Designing a nanobody against a Stylophora pistillata death domain-containing protein

The target is a death domain-containing protein from Stylophora pistillata: MKDSLAYRGDDQEHANFYANQQPVTSGSGKPQFKQGTPSDDELEHLASNLGDAWKTLGRRLRIKDPKLEEIRQSNEVLSEKGYQMLRHWKGVKGSDATYQILGQALQHVLVNLRELAEEFCYEQQ

The starting nanobody, numbered sequentially like the target, is: QVQLVESGGGLVQAGGTLKLSCAASGSISGINFVAWYRQAPGKQRELVASILNNRLIAYADSVKGRFTISKDNAENTLYLRMNSLKPEDTAVYYCKAAYYGRSGDIEYWGQGTQVTVSS

Computed backbone of the complex, before any changes:
């Protein structure tokens, strides 16, 4: 019924969350996130689809700007920048580098890669 | 159990074409990720092309526009058509089938097929 976590203002700079709540569960097939952490092979696949959004995604994954710039400068190929960013995230977060966190970051308004989130991070229906 | 058998490798001159096949046997009902990888001498294995959920395709930047991944679901066979081959494409090519999901990861690998591109 109530979604008290949505009212803590954790992301106030992007949206007003006060009106959002989870309705009663009606048996709809709300997608479930995959459990655990993405494999390196999955992250490599994802990186080849990120394009220029790799840095913006990195920020949503809480990677600091100096590290993102290091990755940009150290890698010439665009998909490799994305892959090294994702590998860094996974290395730092360990078991907390979950499909849920990745999927939420991909869906963030500043990243806006909902189709990738749906493909990579949710159980398929 | 899934078993993967690659074929179609060989020796080809630069600029040539090859089509690799990977036949899958056994139960594939849970598989949601199929891919081609390659490993050149002295290098780490790298992704060449992959299909997630039978619809989302990825290619390594070095092969975009030259290679095409495809899958025949009726034959349970994964293909890699390789056009405009370069000496840098010389490697052992491996087929992979995997499930990535809430039950954990399951991965199957083929034994590989050699592709050699002469200049």
């Amino acid at each position: 019924m109530k979604d008290s976590l949505a009212y803590r203002g954790d992301d106030q700079e992007h949206a007003n969350f006060y009106a959002n709540q989870q309705p009663v569960t009606s048996g709809s097939g709300k997608p479930q996130f995959k459990q655990g952490t993405p494999s390196d092979d999955e992250l490599e696949h994802l990186a080849s689809n990120l394009g220029d959004a790799w840095k913006t995604l990195g920020r949503r994954l809480r990677i600091k700007d100096p590290k993102l710039e290091e990755i940009r400068q150290s890698n010439e190929v665009l998909s490799e920048k994305g892959y090294q960013m994702l590998r860094h995230w996974k290395g730092v977060k360990g078991s907390d580098a979950t499909y849920q966190i990745l999927g939420q970051a991909l869906q963030h308004v500043l990243v806006n890669l909902r189709e990738l989130a749906e493909e990579f991070c949710y159980e398929q229906q | 159990q899934v078993q993967l058998v690659e074929s179609g490798g060989g020796l080809v001159q630069a600029g040539g074409t090859l089509k690799l096949s990977c036949a899958a046997s056994g139960s594939i009902s849970g598989i949601n990720f199929v891919a081609w990888y390659r490993q050149a001498p002295g290098k780490q294995r790298e992704l060449v092309a992959s299909i997630l959920n039978n619809r989302l395709i990825a290619y390594a930047d070095s092969v975009k526009g030259r290679f095409t991944i495809s899958k025949d679901n009726a034959e349970n066979t994964l293909y890699l058509r390789m056009n405009s081959l370069k000496p840098e494409d010389t490697a052992v090519y491996y087929c992979k089938a995997a499930y990535y999901g809430r039950s954990g990861d399951i991965e199957y690998w083929g034994q590989g097929t050699q592709v050699t591109v002469s200049s």

Nothing here has been tested at the bench, and all structures and effects on binding are computed.

Problem: What happens when the starting nanobody takes L56R/A58N, both in CDR2?

Solution: The variant is predicted to bind far worse. Originally, binder L56 lies against target L116 and E119 and hydrogen-bonds through its backbone to target H45, which binder A58 also touches. The variant cannot be placed reliably on the target. Larger, polar side chains may fit poorly around H45, but neither mutation can be blamed alone. The starting design remains the current lead.

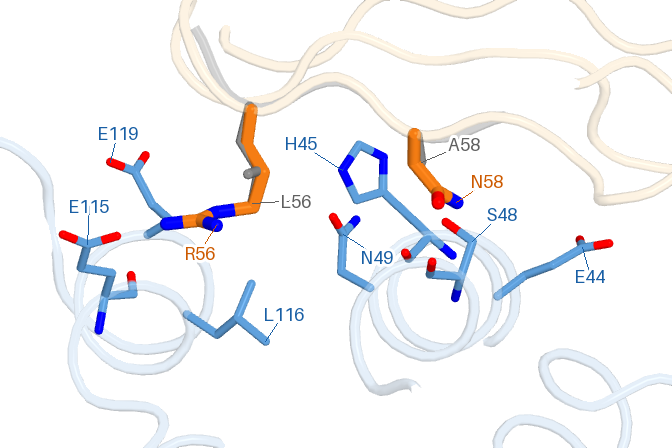
L56R/A58N on the earlier pose near target H45, L116 and E119, with old side chains gray, new ones orange and target residues blue. Dashes in these pictures mark polar contacts in a single prediction; the text follows the consensus of the predictions, so the two can differ.

Problem: How does G104D, in CDR3, compare with the current lead?

Solution: The modelled interface improves, and G104D is kept. Neither residue makes steady contact with the target. Elsewhere, binder Y100 gains a hydrogen bond to target D41, while binder R102 lets go of target E123. Aspartate is less flexible than glycine, so it may act indirectly by reshaping the loop.

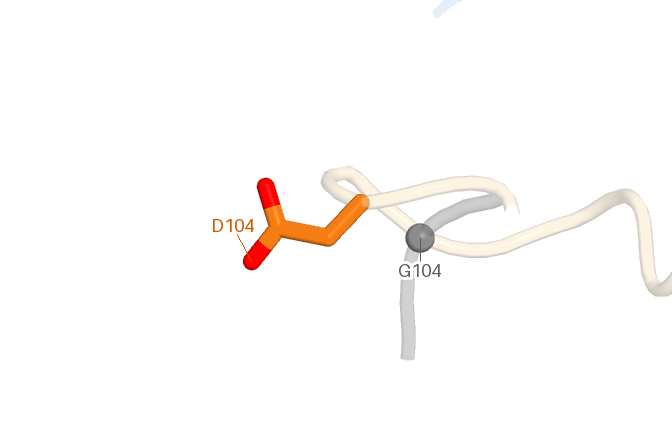
G104D, with no target residue close enough to draw.

Problem: What does the CDR3 pair Y99F/Y100S do?

Solution: The modelled interface deteriorates sharply, and the pair is dropped. Binder Y99 has no steady target contact, but binder Y100 rests against target S39, D41 and E42 and hydrogen-bonds to D41. The variant has no dependable pose. Serine lacks the ring and the reach of tyrosine, making Y100S the likelier cause, though the pair does not isolate it.

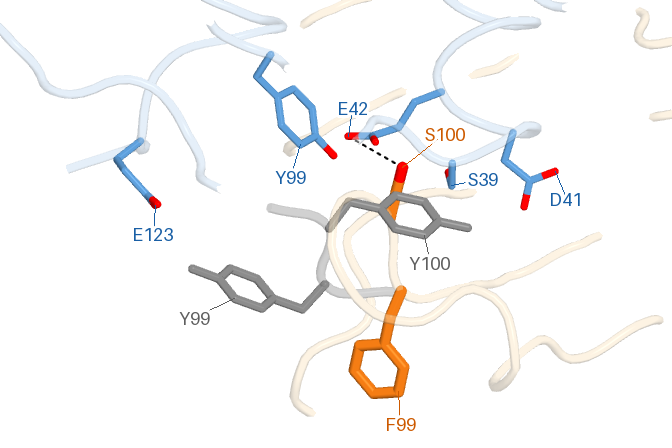
Y99F/Y100S near target S39, D41 and E42.

Problem: How does the binder fare with N53Y in CDR2 and G101W in CDR3?

Solution: It is predicted to bind much worse, so the current lead stands. Binder N53 hydrogen-bonds to the side chain and backbone of target E119, and binder G101 pairs backbone to backbone with target Q35. In the variant the pose shifts: Y53 bonds to target K34 and E42 instead, W101 only grazes target E123, and binder F33 leaves target H45. The new bonds apparently do not compensate for the lost arrangement.

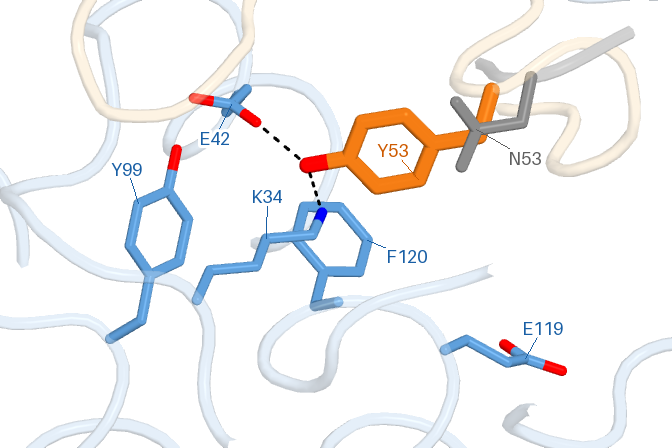
N53Y near target K34, E42 and E119, with the old binder laid onto the new pose.

Problem: What about G101Y alone, in CDR3?

Solution: Predicted binding is far worse, and the mutation is discarded. Binder G101 makes a backbone hydrogen bond with target Q35, but with tyrosine no convincing pose emerges. Glycine allows close backbone approach and unusual turns, and an aromatic side chain may prevent either. That would also fit the result with tryptophan.

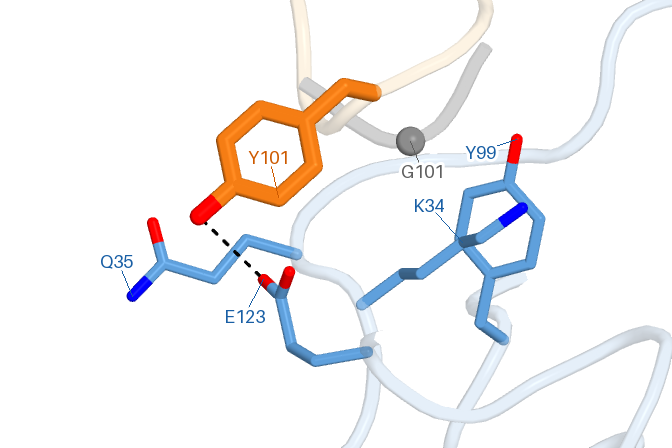
G101Y near target K34, Q35 and Y99.

Problem: What follows from R102S, also in CDR3?

Solution: This variant is predicted to bind better and becomes the current lead. Binder R102 only brushes target Q35. With serine the pose shifts, and S102 settles against Q35, hydrogen-bonding to its backbone and to target E123. A short polar side chain seems to fit here more readily than a long, mobile one.

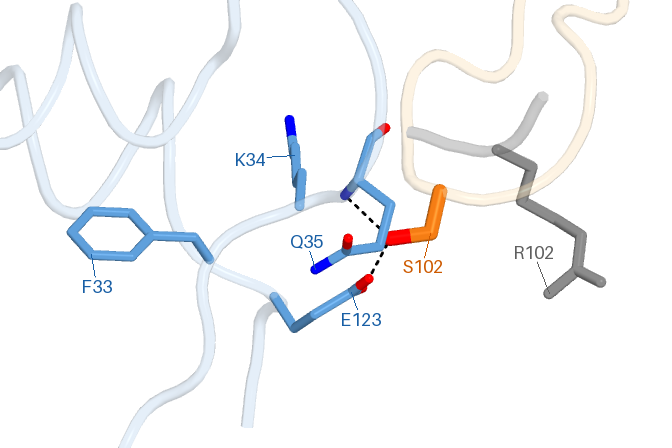
R102S near target Q35 and E123, with the old binder laid onto the new pose.

Problem: What is the effect of I28F in CDR1 together with R55D in CDR2?

Solution: The modelled interface deteriorates greatly, and neither mutation is kept. Binder I28 has no steady target contact, whereas F28 reaches target A15, N16 and F17 in a shifted pose that loses the S102 contacts. Binder R55 forms a salt bridge with target E119 and a hydrogen bond to target Q124, but D55 puts a negative charge beside E119. Turning attraction into repulsion plausibly hurts, although I28F may contribute.

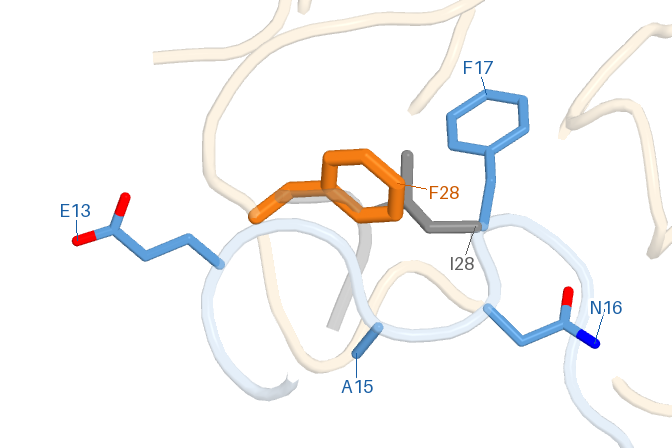
I28F near target A15, N16 and F17, with the old binder laid onto the new pose.

Problem: How does L56N in CDR2 perform alongside Y99A in CDR3?

Solution: The modelled interface improves, and both mutations are carried forward. Binder L56 touches target H45, L116, E119 and F120. N56 gives up L116 and F120, but keeps the backbone bond to H45 and adds hydrogen bonds to H45 and target N49, which suggests a small neutral amide suits this spot.

Binder position 99 has no steady target contact before or after. Nearby, binder G101 gains a backbone bond to the target's own Y99, while binder S102 loses its contacts with target Q35 and E123. The credit cannot be divided between the mutations.

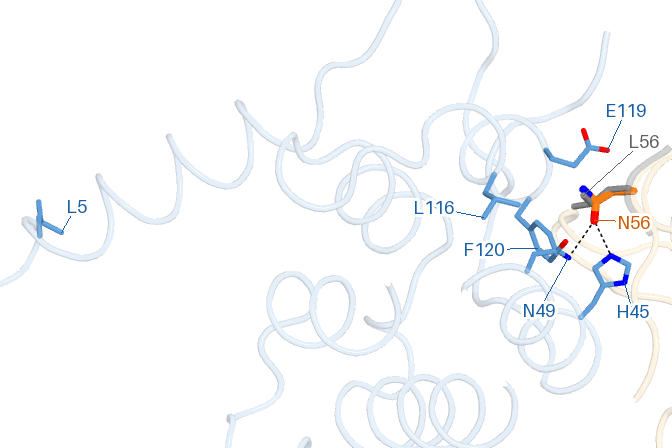
L56N near target H45, N49, L116 and E119.

Problem: What does Y100W, an exchange of aromatic residues in CDR3, do?

Solution: Binding is predicted to be much worse, and tyrosine stays. W100 still lies against target D41 and E42, but lacks Y100's hydrogen bond to D41 and its contact with target S39. The pose shifts, and binder F33 and Y37 also lose hold of D41. The site seems to need tyrosine's shape and hydroxyl, beyond simply an aromatic ring.

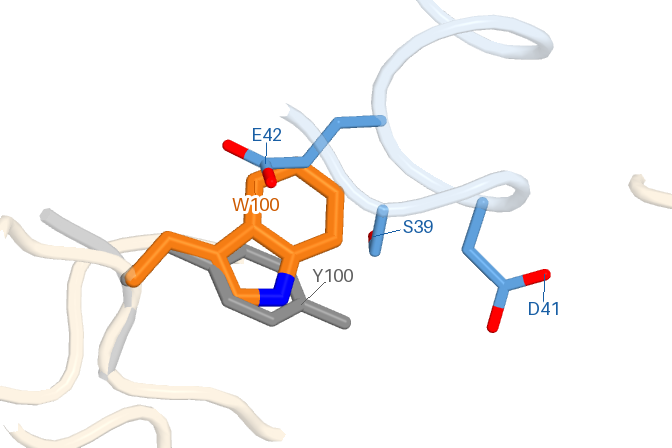
Y100W near target S39, D41 and E42, with the old binder laid onto the new pose.

Problem: What results from F33H in CDR1 combined with K96R in CDR3?

Solution: The modelled interface deteriorates severely, leaving the current lead in place. Binder F33 rests on target D41 and H45, and binder K96 forms a salt bridge with D41. The variant's placement is uncertain. Histidine is more polar than phenylalanine, and arginine keeps the charge but has a bulkier tip, so either could disturb the fit around D41.

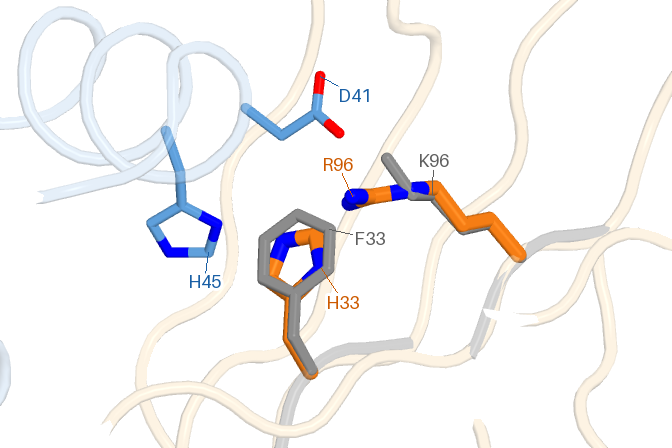
F33H/K96R on the earlier pose near target D41 and H45.

Problem: How does A58Y in CDR2 fare with Y100H in CDR3?

Solution: The pair is predicted to bind far worse and is set aside. Binder A58 sits against target H45, and Y100 bonds to target D41, but the variant finds no reliable pose. Tyrosine may crowd H45, histidine may fall short of D41, or both.

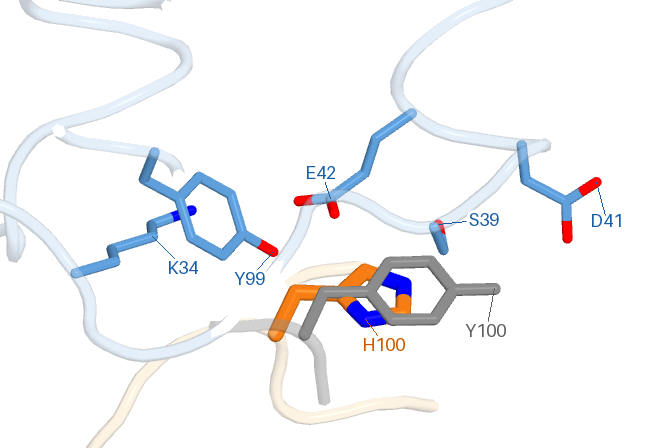
Y100H near target S39, D41 and E42.

Problem: What happens with S50A, which removes a hydroxyl from CDR2?

Solution: Predicted binding worsens drastically, so serine is retained. Binder S50 hydrogen-bonds to target H45, and with alanine the complex cannot be modelled with confidence. Since alanine adds no bulk, the lost hydrogen bond is the most direct explanation.

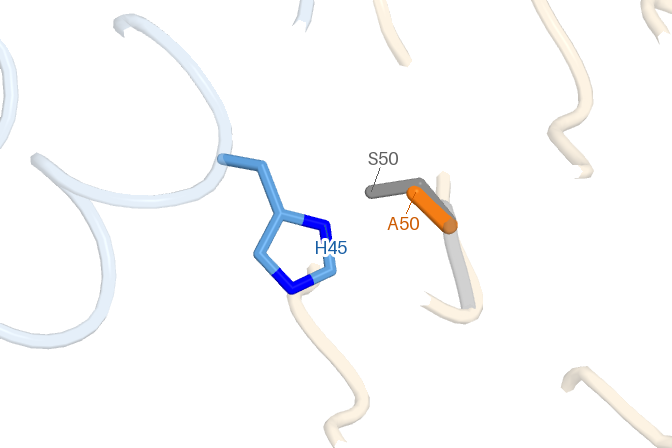
S50A on the earlier pose near target H45.

Problem: What do V34M in CDR1 and N54G in CDR2 do together?

Solution: The variant is predicted to bind better and takes over as the current lead. Neither position steadily touches the target before or after, so the contacts do not explain the gain. Methionine might alter the binder's internal packing, or glycine might ease the turn between binder N53 and R55.

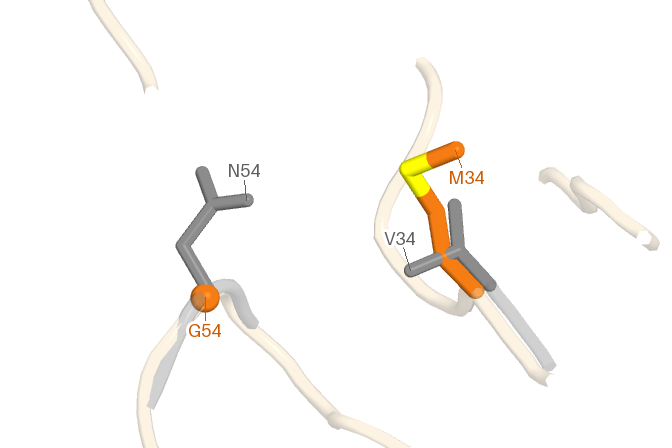
V34M/N54G, with no target residue close enough to draw.

Problem: What is the outcome of F33H in CDR1 paired with S50L in CDR2?

Solution: The modelled interface deteriorates markedly, and the pair is rejected. Binder F33 and S50 both engage target H45, and the variant has no trustworthy pose. Leucine, like alanine, cannot supply serine's hydrogen bond. That may be enough, leaving the effect of F33H unresolved.

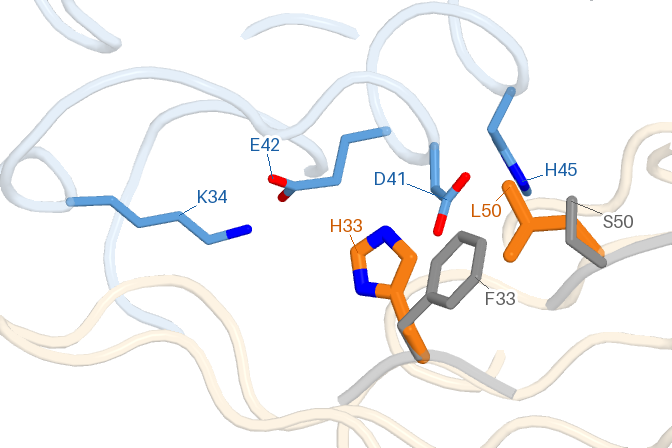
F33H/S50L on the earlier pose near target D41 and H45.

Problem: How does the binder respond to L52P in CDR2?

Solution: It is predicted to bind much worse, and leucine stays. Binder L52 lies against target E119 and F120, while the proline variant cannot be positioned reliably. Proline has less nonpolar reach and constrains the backbone, so it may both lose this packing and distort the loop carrying binder N53 and R55.

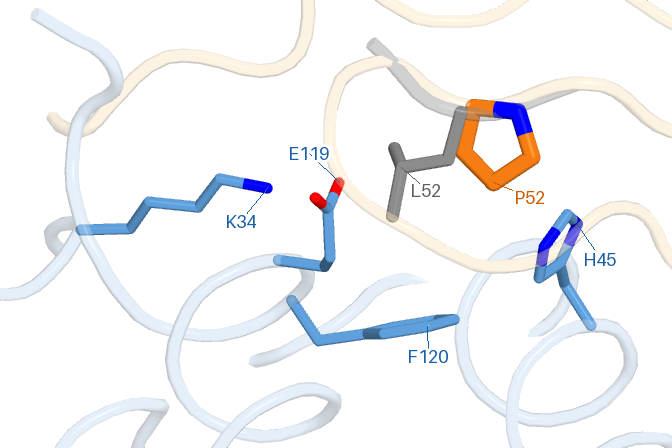
L52P on the earlier pose near target E119 and F120.

Problem: What does S50I/N56D, both in CDR2, do to the current lead?

Solution: Far worse binding is predicted, and the current lead is unchanged. Binder S50 bonds to target H45, and binder N56 bonds to H45 and N49 while touching target E119. No credible pose is found for the variant. Isoleucine again removes the hydroxyl, and aspartate would bring negative charge near E119, though their effects cannot be separated.

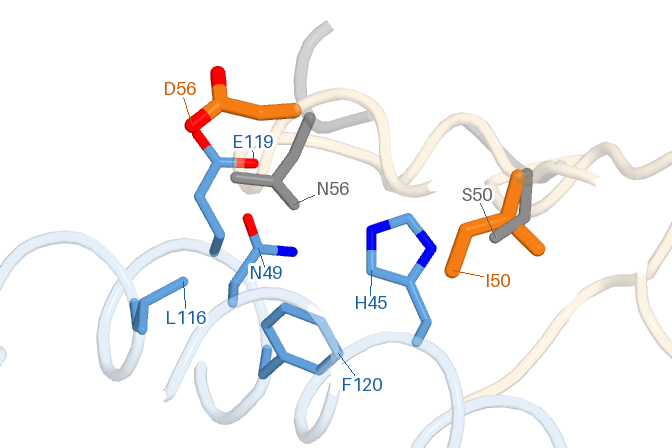
S50I/N56D on the earlier pose near target H45, N49 and E119.

The best design overall carries V34M/N54G/L56N/Y99A/R102S/G104D. It is predicted to bind far better than the start, with a confidently modelled interface, and its sequence is: QVQLVESGGGLVQAGGTLKLSCAASGSISGINFMAWYRQAPGKQRELVASILNGRNIAYADSVKGRFTISKDNAENTLYLRMNSLKPEDTAVYYCKAAAYGSSDDIEYWGQGTQVTVSS

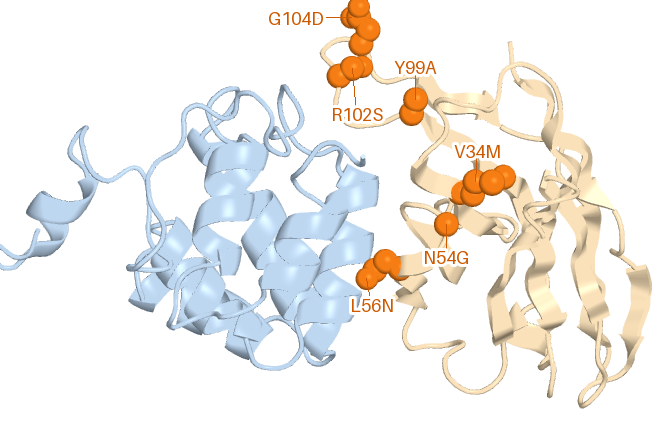
The final complex, with the target pale blue, the binder pale orange and side chains that differ from the start as orange spheres.

The predictions favor a binder that surrounds the target's helical residues D41, H45 and E119. At H45, they favor a small hydrogen-bonding serine at binder position 50, accompanied in the best design by F33, a compact A58 and a neutral N56 that also reaches target N49. At D41, they favor tyrosine at binder position 100, supported by the positive charge of K96 and a hydrogen bond from framework Y37. Around target E119 and F120, the favored arrangement is nonpolar L52, hydrogen-bonding N53 and positive R55. Glycine at binder position 101 appears to let the backbone meet target Q35 and Y99.

The predictions argue against nonpolar replacements for binder S50, proline at 52, tryptophan at 100 and aromatic bulk at 101. Less certainly, since those mutations came in pairs, they disfavor acidic residues near target E119 and larger side chains at binder position 58. Binder positions without steady target contact, such as 34, 54, 99 and 104, appear to offer more room for change.